Biochemist: An isoleucine beside a cysteine marks a loop of our target, recombination endonuclease VII, with methionine-rich helices nearby.

The target sequence, possibly a single domain, is: MANRIQFNDFQKKSVYAKCNGKCAICGKPVKFKKMTIDHITPLSRGGTNDIKNLQLACKRCNSMKSNMTMDDMMGQISEILKYNRKQKLIRALGGIME

The starting minibinder is: QSAQIRRAVIKYRRFYRFLLGLVGRAERQKSEEYEPLVEQFQKLYEELQNNPDDPALLREYFYIFLRAFQRLINSMDDSEFEDLEEELERAMQ

The two are predicted to dock like this:
């Protein structure tokens, strides 16, 4: 089982580029200095620290894993869906309006 | 205290069923690039079927779902996205 490690700047930049600077959970842009690294498969379940098992998460989405009630989590899912519905509409309108 | 735990378990079961529906939909759509998250959903889904009221498993299942969230959303057409919104809204009632 791999241990949790601190990631250096090269690893952070690689994960940031892999995710196009967007949170893999909510889809919102994340400033590099505010990024967190999230394990796709948790270390406790056999995940690794290899880049293929890493993704960008914003601090808000990363905090959900330990400190939210289920009501708070459901509320956060609702907000993520609202944001992504708006992004889908913006893309559709942009294609029409040019 | 037991009453508080039972109320939390009832609420988690409603949310659990919502998440199971989403996992079942994702499994039917199968990513050809087999994301590790799909395998985690399937494995944890089996654990949840054996321990459906375990708060720790429910929390872990929810967070694993969130880790796949952008991939699931990006794979859905507009009708599937609307279905997801309706299922979430129903589960939050």
């Amino acid at each position: 089982m791999a241990n949790r490690i601190q990631f250096n700047d090269f690893q952070k930049k690689s994960v940031y580029a892999k995710c196009n600077g967007k949170c893999a959970i909510c889809g919102k842009p994340v400033k590099f200095k505010k990024m967190t690294i999230d394990h796709i498969t948790p270390l406790s379940r056999g995940g690794t620290n290899d880049i293929k098992n890493l993704q960008l998460a914003c601090k808000r989405c990363n905090s959900m894993k330990s400190n939210m009630t289920m009501d708070d989590m459901m509320g956060q899912i609702s907000e993520i869906l609202k944001y992504n519905r708006k992004q889908k509409l913006i893309r559709a309108l942009g294609g029409i309006m040019e | 205290q037991s009453a508080q735990i039972r109320r939390a378990v009832i609420k988690y079961r409603r949310f659990y069923r919502f998440l199971l529906g989403l996992v079942g939909r994702a499994e039917r759509q199968k990513s050809e690039e087999y994301e590790p998250l799909v395998e985690q959903f399937q494995k944890l889904y089996e654990e949840l079927q054996n321990n459906p009221d375990d708060p720790a498993l429910l929390r872990e299942y929810f967070y694993i779902f969130l880790r796949a969230f952008q991939r699931l959303i990006n794979s859905m057409d507009d009708s599937e996205f609307e279905d997801l919104e309706e299922e979430l809204e129903r589960a939050m009632q």

Structural biologist: All the structures and outcomes here come from computation, not measurement. Each variant makes its swaps in the best binder design so far and is compared with it.

Biochemist: What about Y to F at position 12, Q to M at 40, E to S at 47 and E to Q at 85?

Structural biologist: They are predicted to weaken binding sharply, leaving no reliable pose. Originally, Y12 in helix 1 rests on target M70, Q40 in helix 2 hydrogen-bonds to target I40 and T41, and E47 and E85 pair with target R45 and R85. Losing polar partners may matter, but no swap is isolated.

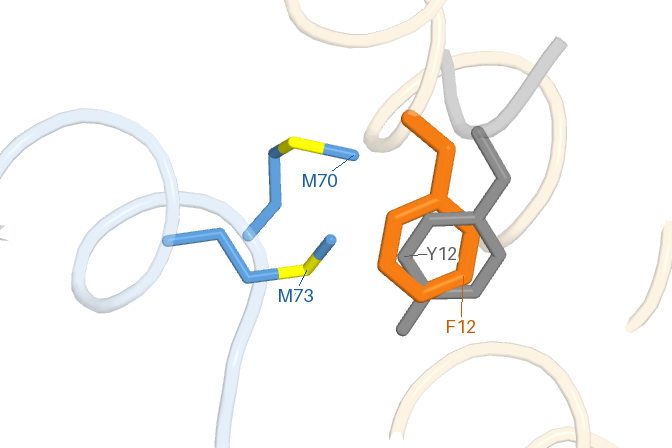
Y to F at binder position 12 near target M70 and M73, with the old side chain gray, the new orange and target residues blue. The close-ups each come from a single predicted structure, whose polar contacts are dashed; the text follows the consensus of the predictions, so the two can differ.

Biochemist: And I to S at position 73?

Structural biologist: That is predicted to weaken binding. I73, in helix 3, lies against target N84, whereas serine only grazes target K88. The binder shifts, and its Q40 lets go of target T41. Serine is probably too small to hold that spot.

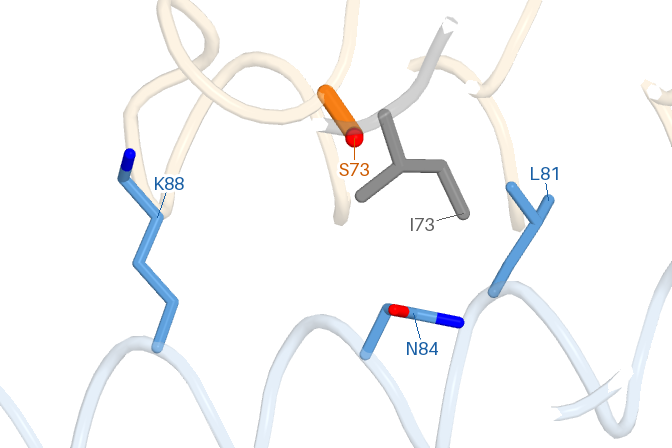
I to S at position 73, with target L81, N84 and K88.

Biochemist: Take F to Y at position 15, R to S at 59, F to I at 62 and F to Y at 69.

Structural biologist: Predicted binding weakens greatly, and the placement becomes uncertain. F15 in helix 1 and F62 and F69 in helix 3 ordinarily cover greasy target residues, including M74, M70 and I80, while R59 hydrogen-bonds to the target's M68 backbone. Added hydroxyls and smaller side chains may both fit poorly.

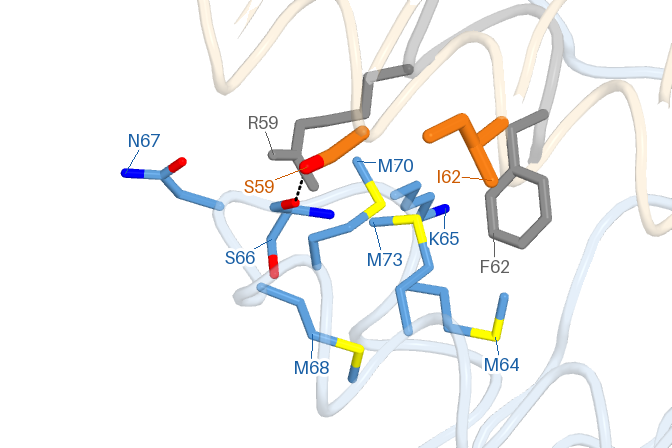
R to S at position 59 and F to I at 62, with target M64, K65, M68, M70 and M73.

Biochemist: How about E to W at position 60, F to I at 62, R to N at 67 and Q to W at 70?

Structural biologist: These helix 3 swaps are predicted to weaken binding severely. No dependable complex emerges. They remove the charges pairing E60 with target R45 and R67 with target D38, and tryptophan may crowd the target's I25 loop.

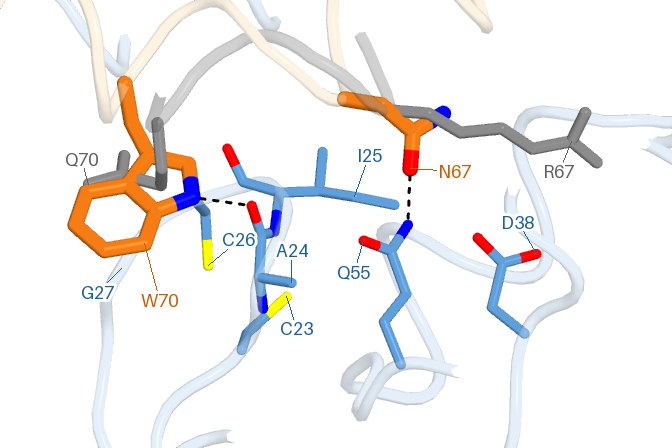
Q to W at position 70 and R to N at 67, with target I25, C26 and D38.

Biochemist: What does Q to N at position 70 do alone?

Structural biologist: It is predicted to weaken binding, with the pose left in doubt. Q70 lies along target A24, I25 and G27, hydrogen-bonding to that loop's backbone and to target N84. Asparagine keeps the amide but is a carbon shorter, so it may lack the reach.

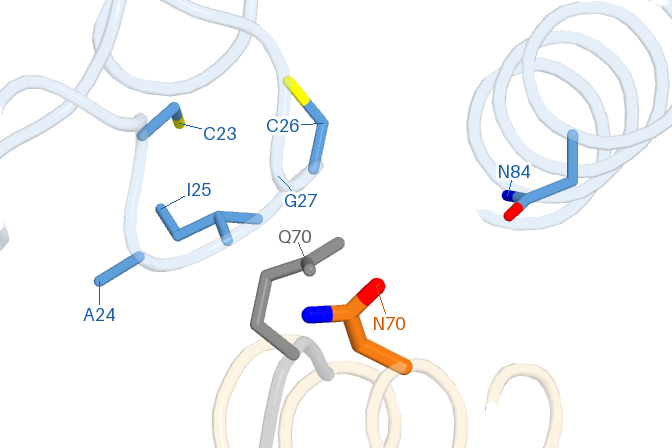
Q to N at position 70, with target A24, I25, C26 and N84.

Biochemist: Suppose we combine K to E at position 11, Y to F at 12, F to Y at 81 and M to R at 92.

Structural biologist: Binding is predicted to weaken a great deal, with no trustworthy pose. K11 in helix 1 pairs with target D71, which glutamate could repel. In helix 4, F81 nestles among target L81, N84, R85 and K88, and M92 meets target M74, an oily neighbour for arginine. Individual costs are unknown.

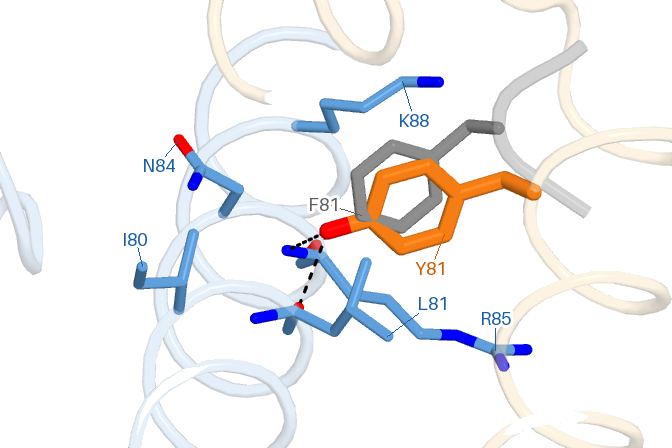
F to Y at position 81, with target L81, N84, R85 and K88.

Biochemist: And F to N at position 62, Y to K at 63, Q to N at 70 and I to S at 73?

Structural biologist: A large weakening of binding is predicted, and the binder finds no convincing position. The latter two swaps already hurt separately. The others strip helix 3 of rings that cover target M70, M73 and I25, and may bring a lysine near target K65.

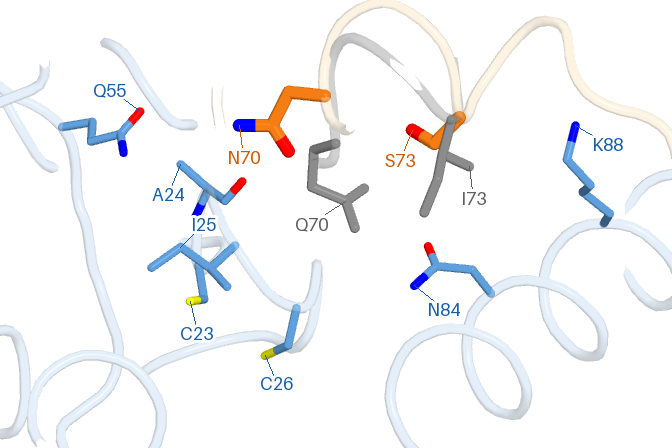
Q to N at position 70 and I to S at 73, overlaid on the earlier design's pose, with target I25, N84 and K88.

Biochemist: What of Y to I at position 63, E to D at 85, L to V at 88 and A to I at 91?

Structural biologist: Predicted binding is essentially unchanged, so the starting design stays. Position 63 gives up target I25 and a hydrogen bond to target D38, but keeps target K65 and adds M73. In helix 4, D85 still pairs with target R85, V88 retains only target L81, and I91 makes no lasting contact. Gains and losses perhaps balance.

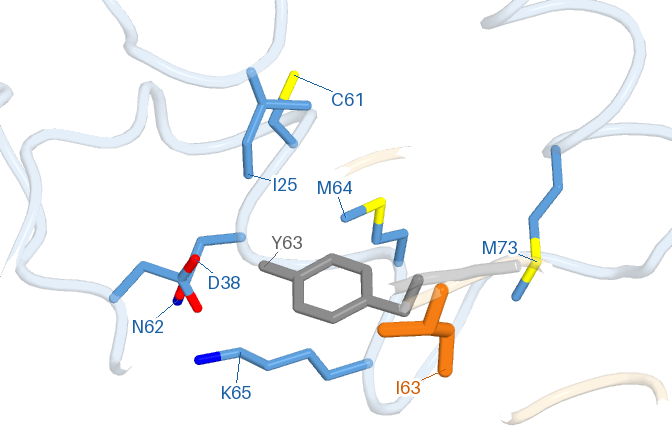
Y to I at position 63, with target I25, D38, K65 and M73.

Biochemist: What happens with P to Q at position 36?

Structural biologist: It is predicted to strengthen binding greatly, and this variant becomes the best design so far. Direct contacts don't explain it: proline merely brushes target T41, and glutamine has no steady partner. Proline lacks a backbone NH and disrupts helices, so removing it may settle helix 2. Binder E33 now meets target I40, and binder Y63 moves its hydrogen bond from target D38 to the C61 backbone, while binder K11 loses its salt bridge.

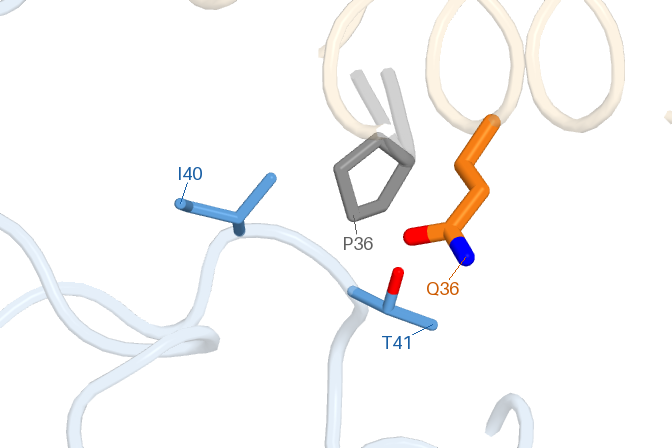
P to Q at position 36, with target I40 and T41.

Biochemist: With Q36 in place, what about F to N at position 62?

Structural biologist: This swap alone is predicted to weaken binding drastically, and no credible pose remains. F62 sits against target M70 and M73. Methionines pack well against aromatic rings, and a small polar amide probably cannot cover them.

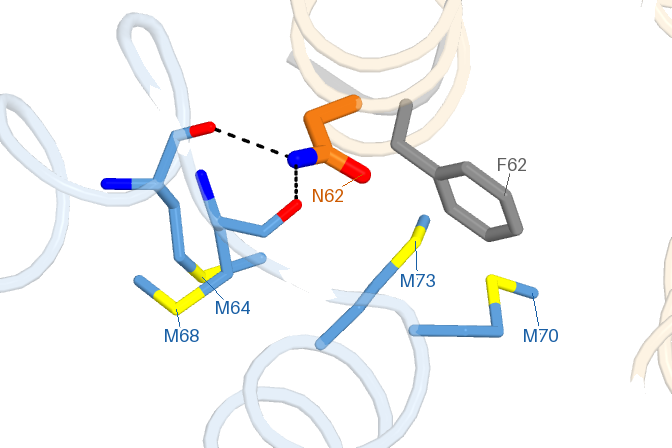
F to N at position 62, with target M64, M68, M70 and M73.

Biochemist: Consider E to V at position 33, L to F at 37, E to R at 60 and L to N at 66.

Structural biologist: Together they are predicted to weaken binding heavily, with the pose unresolved. E33 and L37 in helix 2 both touch target I40. Arginine at 60 could repel the glutamate's partner, target R45, and asparagine would replace leucine's greasy contact with target M73 and Q76.

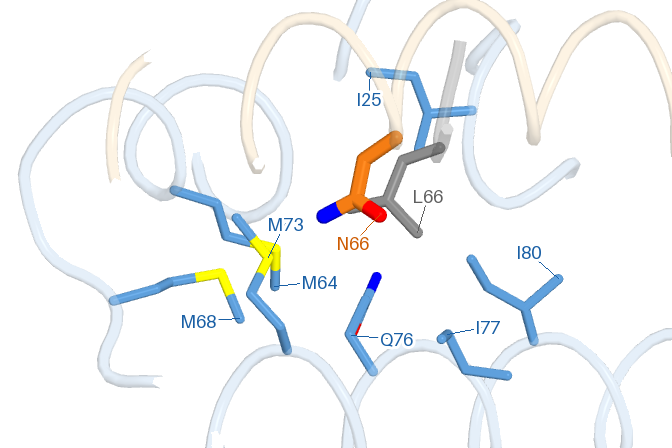
L to N at position 66, overlaid on the earlier design's pose, with target I25, M73 and Q76.

Biochemist: And E to D at position 47, R to K at 67, Q to F at 70 and E to K at 85?

Structural biologist: Predicted binding weakens substantially. Yet D47 and K67 keep their salt bridges to target R45 and D38, and F70 spreads further along the target's I25 loop. However, K85 faces target R85 with a like charge, and binder Y63 loses target C61. Those changes might outweigh the extra packing.

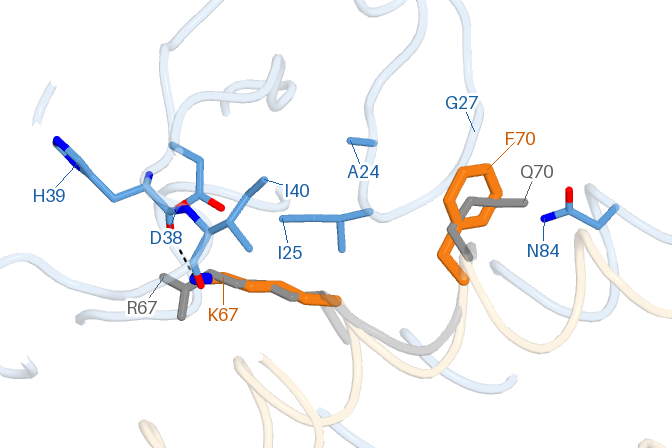
Q to F at position 70 and R to K at 67, with target A24, I25, G27 and D38.

Biochemist: What about D to N at position 78, F to R at 81, E to D at 85 and M to Q at 92?

Structural biologist: This helix 4 set is predicted to weaken binding. Position 78 loses its salt bridge to target K88, and 85 its bridge to target R85. Where F81 lies across target L81 and its neighbours, arginine hardly makes contact, and Q92 keeps target M74 but not I77. Since D85 is tolerated in an earlier variant, the lost ring is a likelier cause, though not isolated.

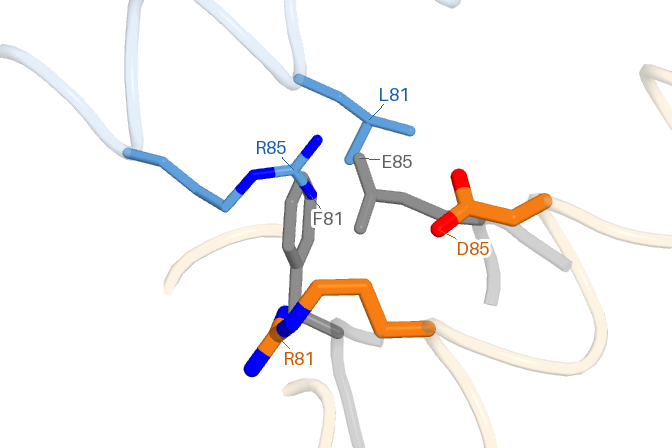
F to R at position 81 and E to D at 85, with the old binder overlaid on the new pose, beside target L81 and R85.

Biochemist: How does Q to N at position 70 fare alongside Q36?

Structural biologist: Here it is predicted to weaken binding sharply, again without a reliable pose. In this design Q70 simply rests on target A24 and I25, suggesting that its length and fit matter even without hydrogen bonds.

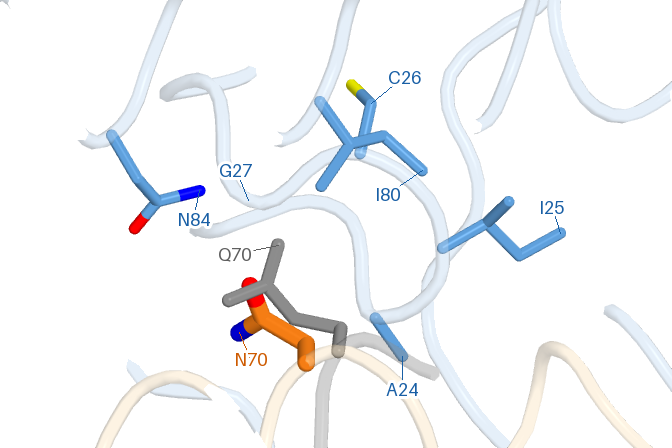
Q to N at position 70, with target A24, I25, I80 and N84.

Biochemist: And I to S at position 73 in that background?

Structural biologist: Binding is predicted to weaken markedly, and the placement is doubtful. I73 still leans on target N84, so bulk there seems to matter in both backgrounds.

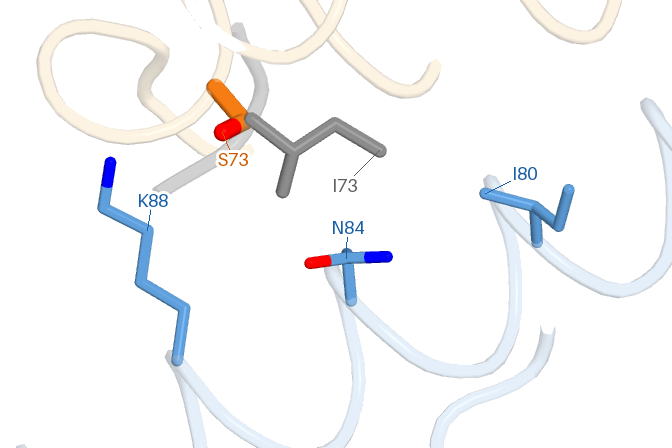
I to S at position 73, with target I80, N84 and K88.

Biochemist: What of E to N at position 33, Q to M at 40, R to S at 71 and E to K at 85?

Structural biologist: The prediction is greatly weakened binding, with no settled arrangement. Methionine cannot reproduce Q40's hydrogen bond to target T41, serine is probably too short for R71's bond from helix 3 to target Q55, and lysine may repel target R85. Any could contribute.

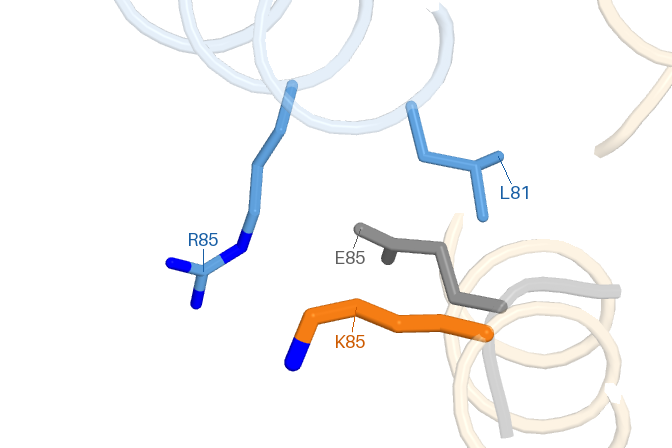
E to K at position 85, with target L81 and R85.

Biochemist: How about E to P at position 27, E to T at 33, L to Q at 58 and I to M at 64?

Structural biologist: They are predicted to strengthen binding, and all four carry into the best design so far. In helix 3, I64 only skims target I40, while the longer methionine reaches target P42. T33 keeps glutamate's contact with target I40, and binder L44 gains target R45. Positions 27, in a loop, and 58, in helix 3, have no lasting target contact before or after. The added packing may help, but the credit can't be divided.

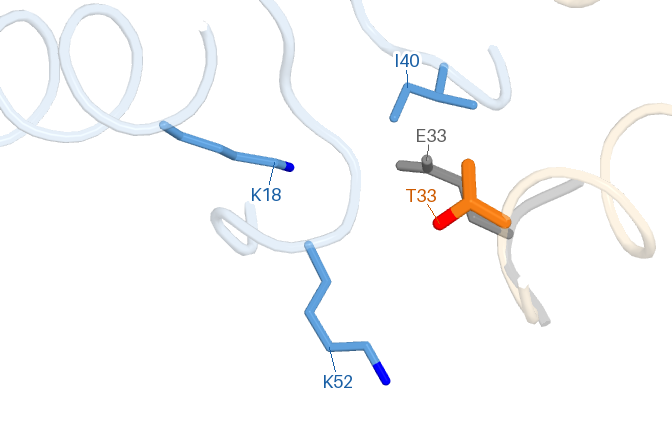
E to T at position 33, with target K18, I40 and K52.

Biochemist: And E to K at position 32, L to I at 66, R to K at 71 and M to I at 76?

Structural biologist: A steep weakening of binding is predicted, with no dependable pose. L66 fits among target I25, M73 and Q76, where isoleucine's different branching may sit badly, and lysine may miss R71's partner, target Q55. Binder M76, in a loop, bonds to target K88 through its backbone, and E32 in helix 2 has no steady partner, so contacts say little about those swaps.

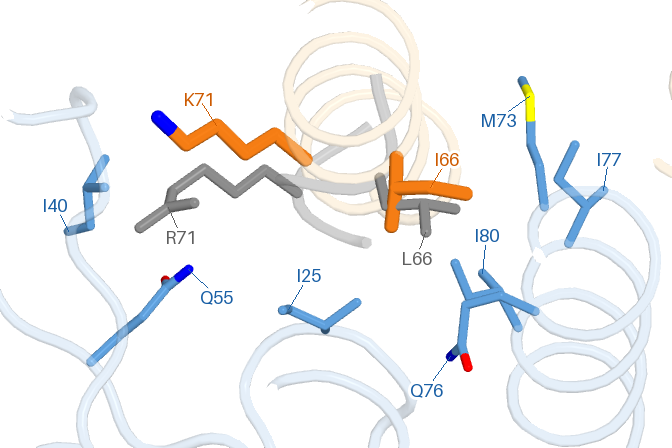
L to I at position 66 and R to K at 71, with target I25, Q55, M73 and Q76.

Biochemist: Which design is best overall?

Structural biologist: The one carrying P27, T33, Q36, Q58 and M64. It is predicted to bind far more strongly than the start, with a confidently modelled interface in which Q36 now hydrogen-bonds to target T41.

Its sequence is: QSAQIRRAVIKYRRFYRFLLGLVGRAPRQKSETYEQLVEQFQKLYEELQNNPDDPALQREYFYMFLRAFQRLINSMDDSEFEDLEEELERAMQ

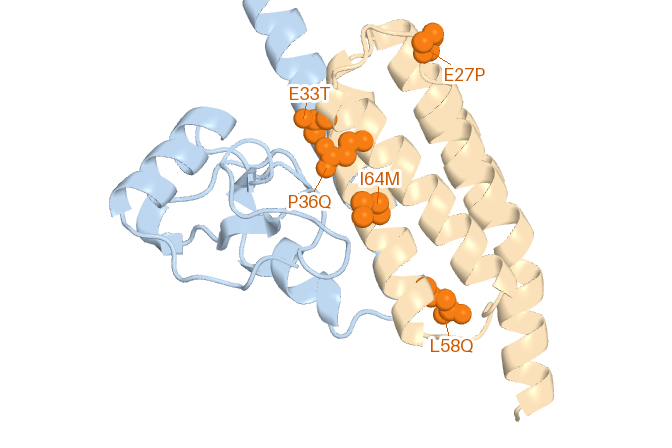
The final complex, with the target pale blue, the binder pale orange and side chains that differ from the start as orange spheres.

Biochemist: So what does this target want from a binder?

Structural biologist: The predictions favor an interface carried by helix 3. Single swaps support an aromatic F62 on the target's methionines, a full-length Q70 along its I25 loop and a bulky I73 against its N84. They also favor glutamine over proline at 36, in helix 2.

Grouped swaps give softer support for hydrophobic side chains at 64, 66, 69 and 81, acids at 47, 60 and 85 facing the target's arginines, a positive charge at 67 for target D38, and hydrogen-bonding side chains at 40 and 71. Position 63 appears more tolerant. The predictions argue against small polar replacements at 62, 70 and 73 and, less certainly, against positive charges opposite target R45 and R85.